# A helical minibinder against integration host factor subunit beta

The target is integration host factor subunit beta from Bacteroidales: MTKAELVNEISVRTGISREDTLIVVEGFMSEVKRAMRKGDNIYLRGFGTFLVKTRKEKTGRNITQKSTIIIPEHKIAAFKATKDFIYENGDYMSVEGKK

The starting binder has 94 residues: MSDDEYVEEIARLVARAMRKIREAKGKSPEEVIAVVEKYARKIRRVARRRLREIRESGGEDARESASFVKFVAGIALYTIRALARRILKKMKNS

Predicted structure:
């Protein structure tokens, strides 16, 4: 599903114009990036948390050149969904029926 | 005030701002900018009031609640400014 397809589906379901829907969707994405670039986490109850994590410096190996590569300490973006994201109440154990 | 009531108040301001910005297209670029700044001040005022209420309540989740309030206000401000930029571009091209 692309951004355009998502915007269309939201627009149809809500009755909000496609133009206005696109602006708000882009606003959401822009604000997530803006906050995380400042090192802020974003806590969305019932949905999940956008997290800024730090990856420590690590050494790696260039197999082709048989040399050592240093991967510097850096920040990454992550998302931790609530437990009920895929299964209602996080209940994946009830999905398997008998047999 | 609840988080839902806050979101509804911000949403009403955004809807009104977007309508006023579209109406200002038929007038002048200066009026479009004035509408954006008027509603930006209103949005920031509502957010500051909500942040004060959260701080005064002293709940365990105050930091997370404050983060949500700022995030919603940020989306609202982005939205009215993005519409204004689009309309100002159309006015420049006509």
């Amino acid at each position: 599903m692309t951004k355009a397809e998502l915007v269309n589906e939201i627009s149809v379901r809500t009755g909000i114009s496609r133009e206005d829907t696109l602006i708000v969707v882009e606003g959401f994405m822009s604000e997530v990036k803006r906050a995380m670039r400042k090192g802020d986490n974003i806590y969305l109850r019932g949905f999940g948390t956008f997290l800024v994590k730090t990856r420590k410096e690590k050494t790696g190996r260039n197999i082709t050149q048989k040399s050592t590569i240093i991967i510097p300490e850096h920040k990454i973006a992550a998302f931790k969904a609530t437990k009920d994201f895929i299964y209602e109440n996080g209940d994946y154990m009830s999905v398997e029926g008998k047999k | 005030m609840s988080d839902d009531e806050y979101v509804e108040e911000i949403a009403r301001l955004v809807a009104r701002a977007m309508r006023k910005i579209r109406e200002a297209k038929g007038k002048s670029p200066e009026e479009v900018i004035a509408v954006v700044e008027k509603y930006a001040r209103k949005i920031r005022r509502v957010a500051r009031r909500r942040l004060r209420e959260i701080r005064e309540s002293g709940g365990e989740d105050a930091r997370e609640s404050a983060s949500f309030v700022k995030f919603v206000a940020g989306i609202a401000l982005y939205t009215i400014r993005a519409l204004a930029r689009r309309i100002l571009k159309k006015m420049k091209n006509s």

The site spans a target helix, from E19 to V32, and a neighbouring strand carrying I42, Y43 and L44. The binder's third helix runs along both, while its first helix reaches target D20. All structures and outcomes here are computed, not measured. Each mutant is made from, and compared with, the best design so far, called the parent.

## The third helix and the middle of the site

The R22K+F71W mutant is predicted to bind far worse than the parent. Binder R22 forms a salt bridge with target D20, and binder F71 nestles among target F28, E31, V32, I42 and L44, where helix meets strand. The mutant has no reliable bound structure. Tryptophan may be too large for this pocket, though its effect cannot be separated from the lysine's.

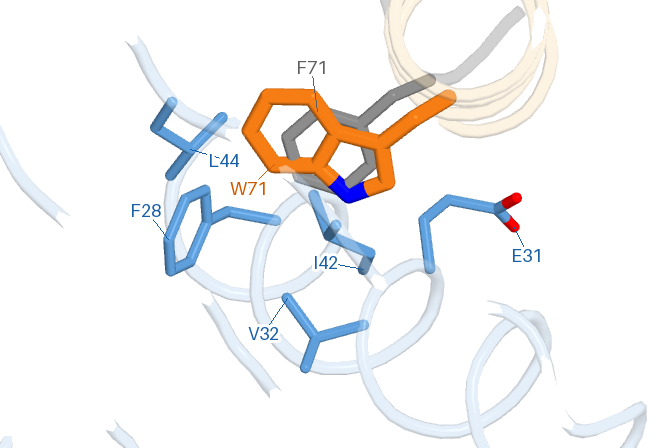
F71W, with the old side chain in gray, the new one in orange, and target F28, E31, V32, I42 and L44 in blue. These views use one predicted model apiece and draw its polar contacts as dashes; a bond that most other predictions lack is treated as absent in the text.

For E8L+A62G+I75V, the computed verdict is a gain, and this mutant becomes the parent. Binder positions 8 and 62 make no lasting contact before or after. I75 lies against target F28 and E31, whereas the shorter V75 meets G27 and E31. Elsewhere, binder S67 gains packing against target Y43, and binder R86 moves from target E19 to a salt bridge with E26. Valine may let the helices settle differently, but the gain belongs to all three substitutions together.

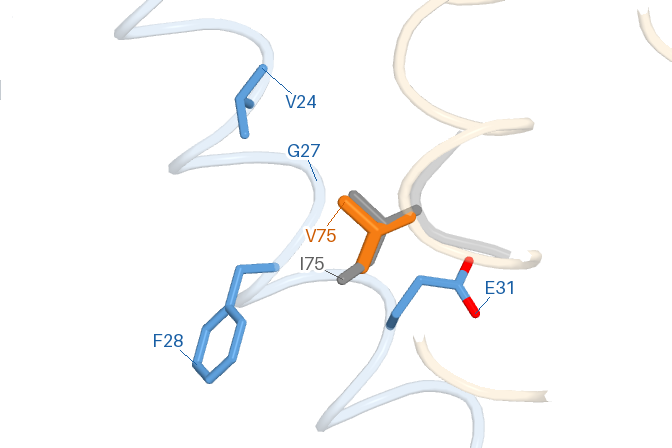
I75V beside target V24, G27, F28 and E31.

In the E64D+F71M+G74H mutant, the modelled interaction is greatly weakened. The parent's E64 rests on target Y43, its F71 fills the pocket, and its G74 grazes target E31. The mutant cannot be placed with confidence. Plausibly, flexible methionine is a poor substitute for a flat ring, or histidine adds bulk where the helices pass closely.

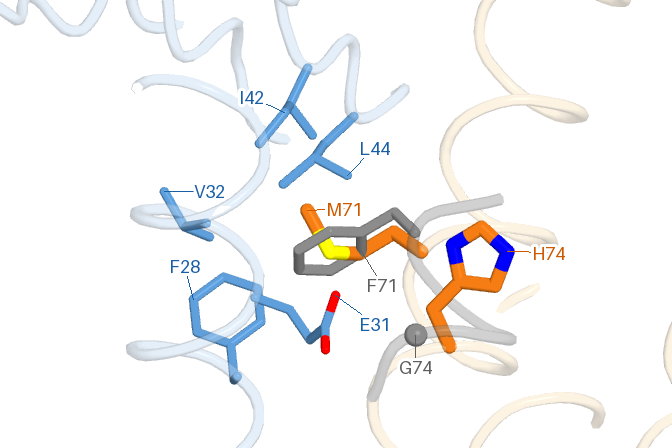
F71M and G74H with target F28, E31, V32, I42 and L44.

Swapping in S67I+V75M+L83F is expected to leave a much weaker binder. In the parent, S67 hydrogen-bonds to the backbone of target Y43, V75 faces target G27 and E31, and L83 covers target I23. No dependable complex emerges. Isoleucine lacks serine's hydroxyl and every new side chain is larger, so a lost bond and crowding are both possible causes.

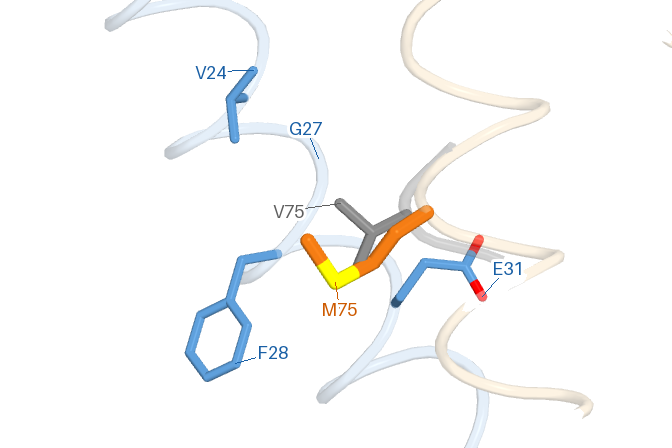
V75M opposite target V24, G27, F28 and E31.

With A82P+L83F, predicted binding is far worse. Binder A82 brushes target I23, which also supports binder L83, and the mutant's position on the target is uncertain. Proline cannot donate the backbone hydrogen bond a helix needs, making it a natural suspect, although L83F, shared with the previous mutant, may contribute.

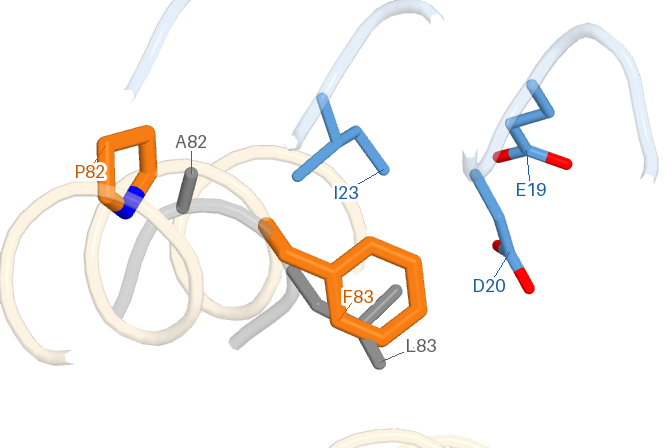
A82P and L83F near target E19, D20 and I23.

The predicted verdict on E64Y+V75T is a large loss. The parent sets E64 against target Y43 and V75 against target G27 and E31, but the mutant finds no convincing fit. Threonine has nearly valine's shape, so any cost at 75 probably reflects a hydroxyl where a methyl used to pack. The bulky tyrosine could equally be responsible.

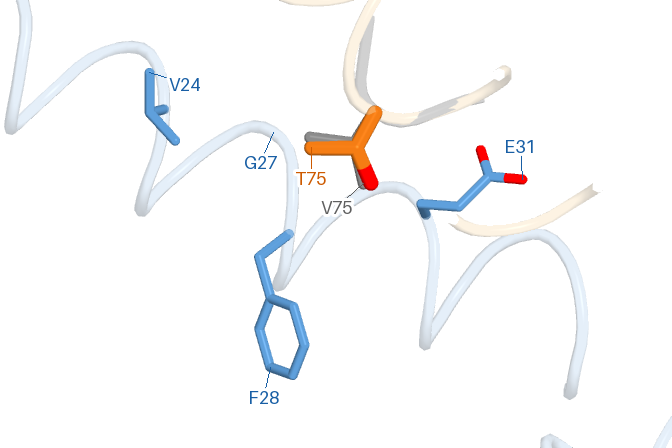
V75T with target V24, G27, F28 and E31.

## Along the target helix

In the T79I+R86Q mutant, the computed interaction is roughly preserved, and the parent is kept. Binder I79 retains threonine's contact with target I23 and adds V24. Binder Q86 still leans on target I23 but lacks arginine's salt bridge to E26. Extra packing may offset the lost charge pair, or neither may matter much.

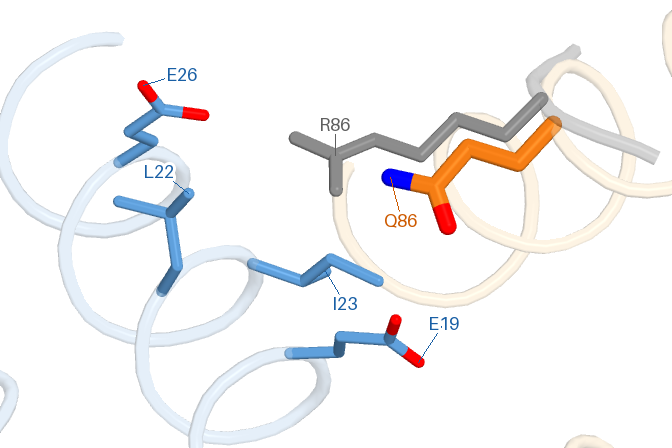
R86Q among target E19, L22, I23 and E26.

Introducing F68Y+Y78E+R86L gives a much weaker binder in the prediction. Binder Y78 spreads across target E26, G27 and S30, while E78 keeps only G27 and brings a negative charge near target E31. Lost cover and repulsion are a likely explanation. Meanwhile, binder Y68 packs against target L44, which F68 only skims, and L86 trades target I23 and the E26 bridge for contact with E19. Binder S67 and V75 also lose some packing, and a new bridge from binder K90 to target E19 evidently does not compensate.

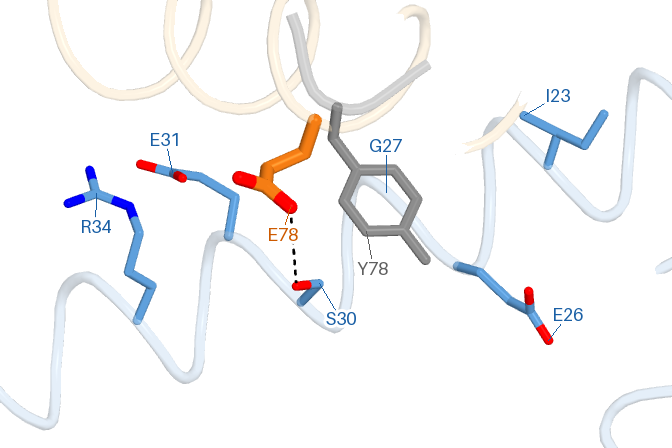
Y78E facing target I23, E26, G27, S30, E31 and R34.

The D3Y+L83I mutant is modelled to bind far worse. Binder D3, in the first helix, lightly touches target R45, whereas Y3 has no steady partner. Binder I83 meets target I23 just as leucine does, and binder R86 loses its bridge to target E26. These modest changes do not explain so large a drop.

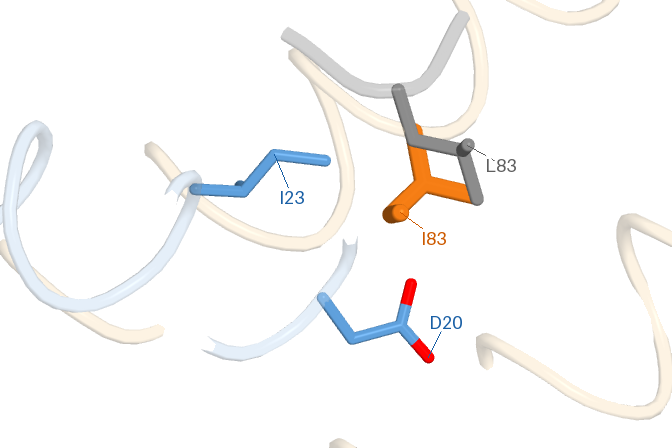
L83I next to target D20 and I23.

For F71Y+V75A, the computed result is a heavy loss. The parent's F71 occupies the pocket around target F28 and L44, with V75 one turn along against target G27 and E31. The mutant has no trustworthy placement. Tyrosine would put a hydroxyl into largely nonpolar surroundings, and alanine might leave a gap beside it.

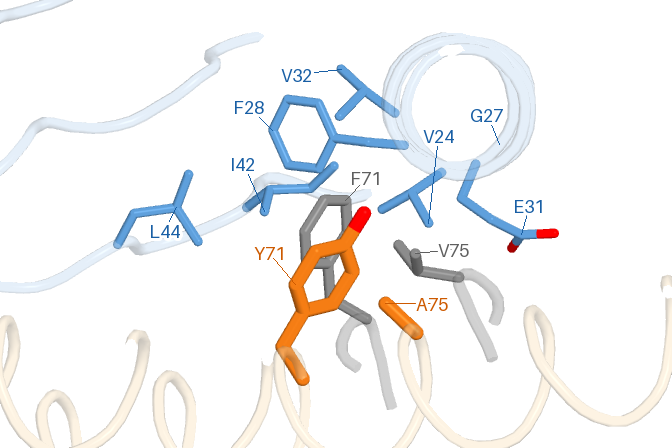
F71Y and V75A with target V24, G27, F28, E31, V32, I42 and L44.

In E37Q+V75I+Y78K, the predicted interaction is severely weakened. Binder E37, in the second helix, has no steady target contact, while V75 and Y78 both lie over target G27. No bound arrangement is well defined. Since the starting design accommodates I75, suspicion falls on Y78K: glycine leaves a flat patch on the target helix that a ring should cover better than a slender lysine.

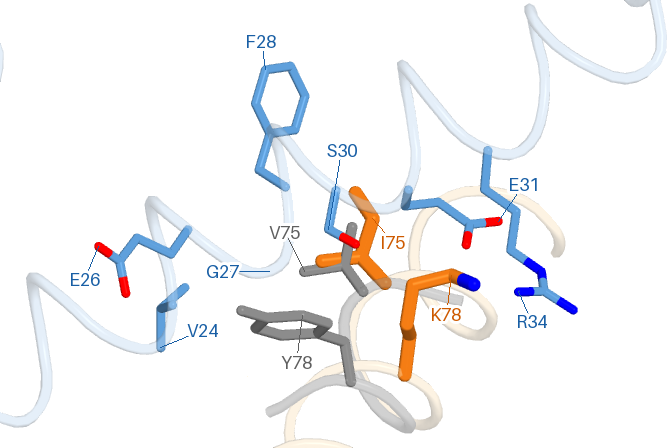
V75I and Y78K across from target V24, E26, G27, F28, S30, E31 and R34.

## The strand and its flanking loops

Swapping in R63H+R86Y is predicted to make the binder much weaker. Binder H63 packs against target Y43, which R63 hardly reaches. At the other end of the helix, Y86 gives up arginine's contacts with target I23 and E26 and finds no replacement. The bridge alone is an unlikely explanation, because T79I+R86Q loses it without evident harm; a ring may simply fit poorly here.

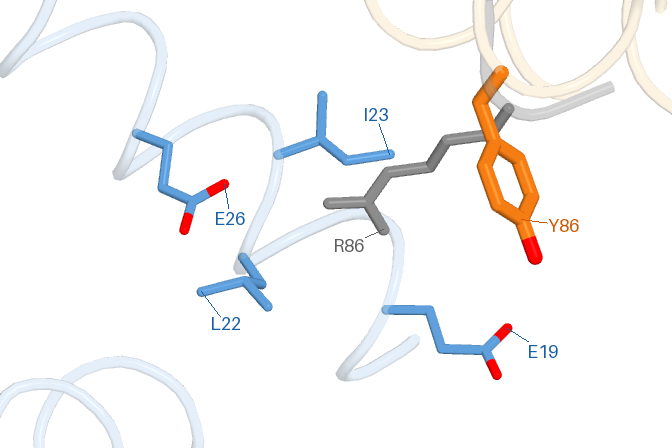
R86Y shown with target E19, L22, I23 and E26.

The S65D+S67D mutant is expected to bind far worse. Binder D65 gains a salt bridge to target R45 where serine has no steady contact. However, D67 loses serine's hydrogen bond to the backbone of target Y43 and sits near the like charge of target D40. The cost at 67 appears to outweigh the new bridge.

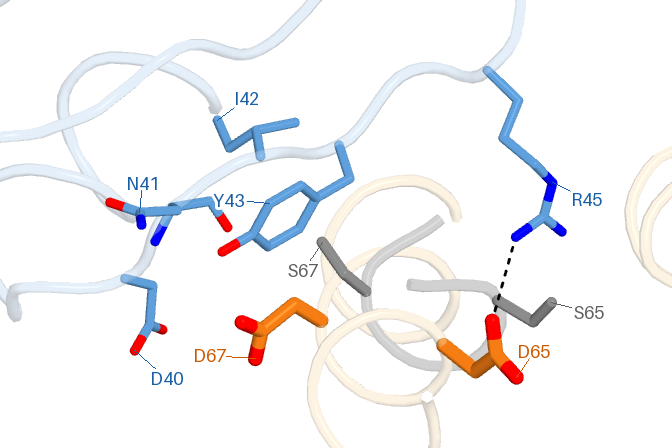
S65D and S67D alongside target D40, N41, I42, Y43 and R45.

## The acidic end of the helix and the pocket

On M18L+R22Y, the modelled verdict is a large loss. Both binder positions face target D20 from the first helix, M18 through packing and R22 through a salt bridge. The mutant yields no credible complex. As with R22K+F71W, replacing R22 accompanies a steep decline, but neither mutant isolates it.

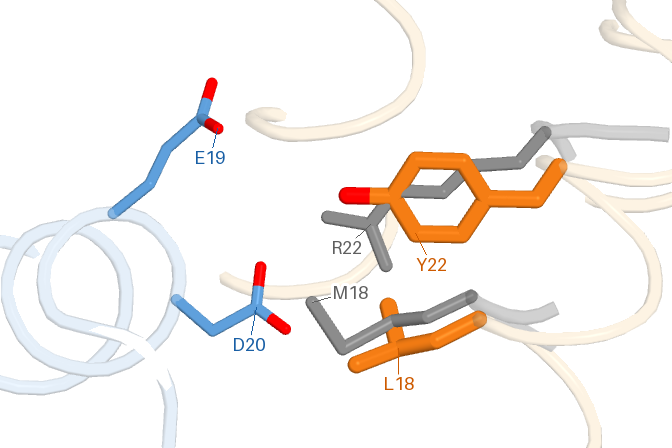
M18L and R22Y by target E19 and D20.

In the F71L+Y78N mutant, the computed interaction is much weakened. Binder L71 still touches target F28, E31 and L44 but no longer reaches V32 or I42. Binder N78 keeps target G27 and loses E26 and S30. Packing also lapses between binder V75 and target G27, and between binder L83 and target I23, suggesting that removing both rings loosens the helix more widely.

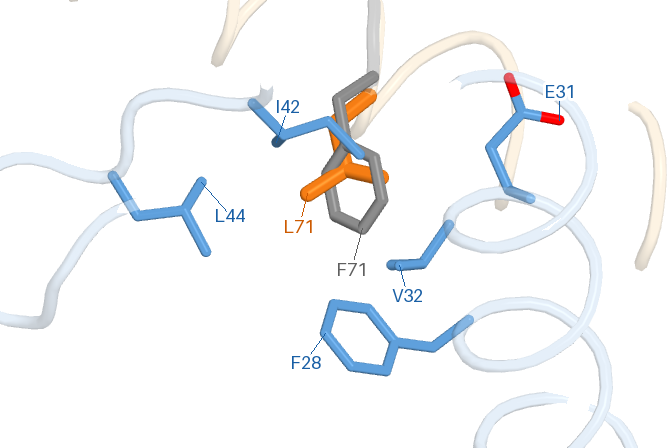
F71L amid target F28, E31, V32, I42 and L44.

Introducing M18F+K90R is predicted to give a stronger binder, which becomes the parent. Binder F18 rests on target D20 as methionine does. Binder R90 forms a salt bridge with target E19, which K90 scarcely contacts. Binder R86 also shifts its bridge from target E26 to E19, and T79 picks up target V24. Arginine's longer reach may help, though the phenylalanine could share the credit.

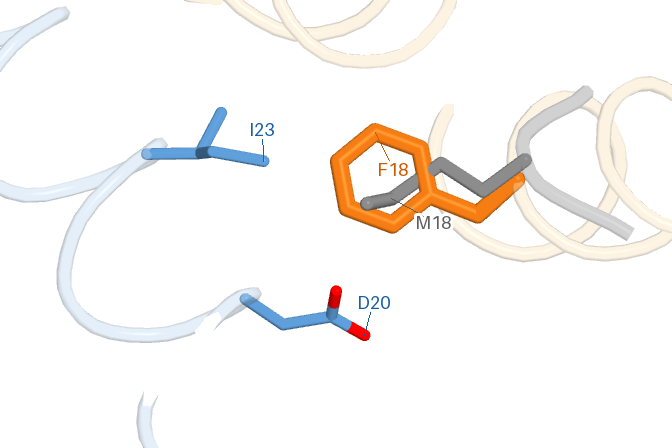
M18F beside target D20 and I23.

With D3L+F18M+R86W, modelled binding is far worse. The parent's D3 lies near target R45, its F18 against target D20, and its R86 across target E19 and I23, bridging to E19. The mutant has no reliable docking position. Earlier parents tolerate M18, so the bulky tryptophan or the lost acid at position 3 is the likelier cause.

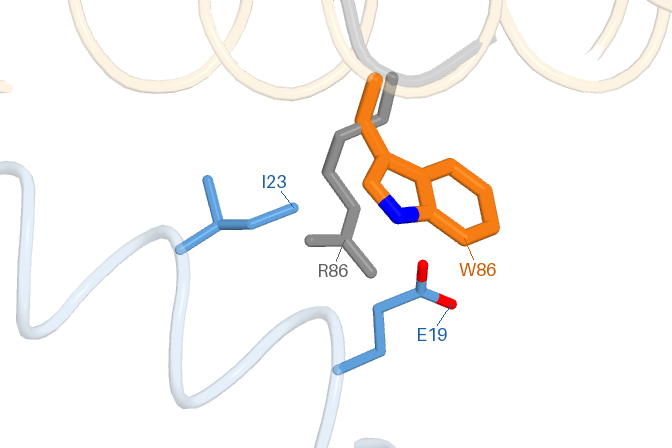
R86W near target E19 and I23.

For T79S+R86L, the predicted verdict is a gain, and both substitutions are kept. Binder T79 packs against target I23 and V24, while S79 only brushes these and G27. Binder L86 stays against target E19 without arginine's salt bridge or its I23 contact, and binder F18 now reaches target V24. Smaller side chains may let the first helix approach more closely, though the contacts do not fully explain the gain. Leucine's presence here also suggests that the loss with F68Y+Y78E+R86L stems from its companions.

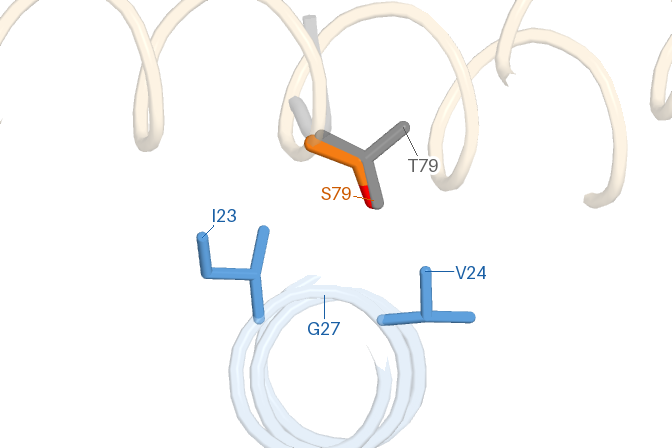
T79S opposite target I23, V24 and G27.

## The whole interface

The best design carries E8L+M18F+A62G+I75V+T79S+R86L+K90R. Its complex is confidently modelled, and it is predicted to bind far better than the starting binder.

Its sequence is: MSDDEYVLEIARLVARAFRKIREAKGKSPEEVIAVVEKYARKIRRVARRRLREIRESGGEDGRESASFVKFVAGVALYSIRALARLILKRMKNS

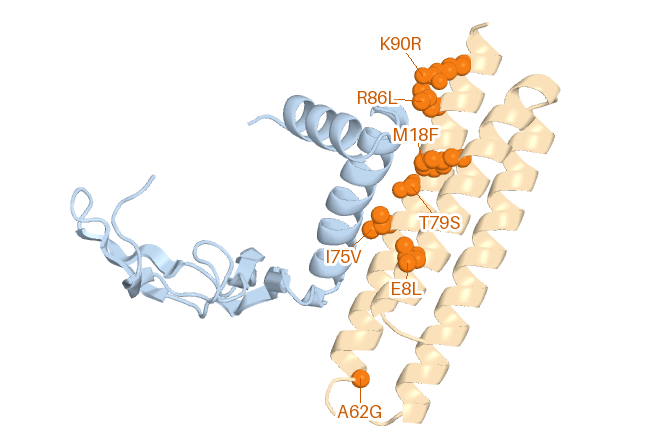
The final complex, with the target in pale blue, the binder in pale orange, and side chains that differ from the start as orange spheres.

Because the substitutions come in groups, preferences at single positions remain inferences. The predictions favor a binder helix with two aromatic anchors: F71 in the pocket formed by target F28, E31, V32, I42 and L44, and Y78 over target G27 and S30. Along the same face they favor a compact, nonpolar V75 and a leucine at 83 against target I23. Positions 79 and 86 are more permissive, with serine and leucine the best pairing seen.

At the acidic end, the favored binder offers R22 to target E19 and D20, R90 to E19, and F18 to D20 and V24. At the strand, it keeps a small, neutral S67 to hydrogen-bond with the target backbone, E64 against target Y43, and D3 paired with target R45.

The predictions argue against replacing either aromatic anchor, putting proline in the contact helix, adding rings at binder positions 74, 83 or 86, and placing acids at 67 or 78, near target D40 and E31. They favor a close fit through the middle of the site, with complementary charges at its ends.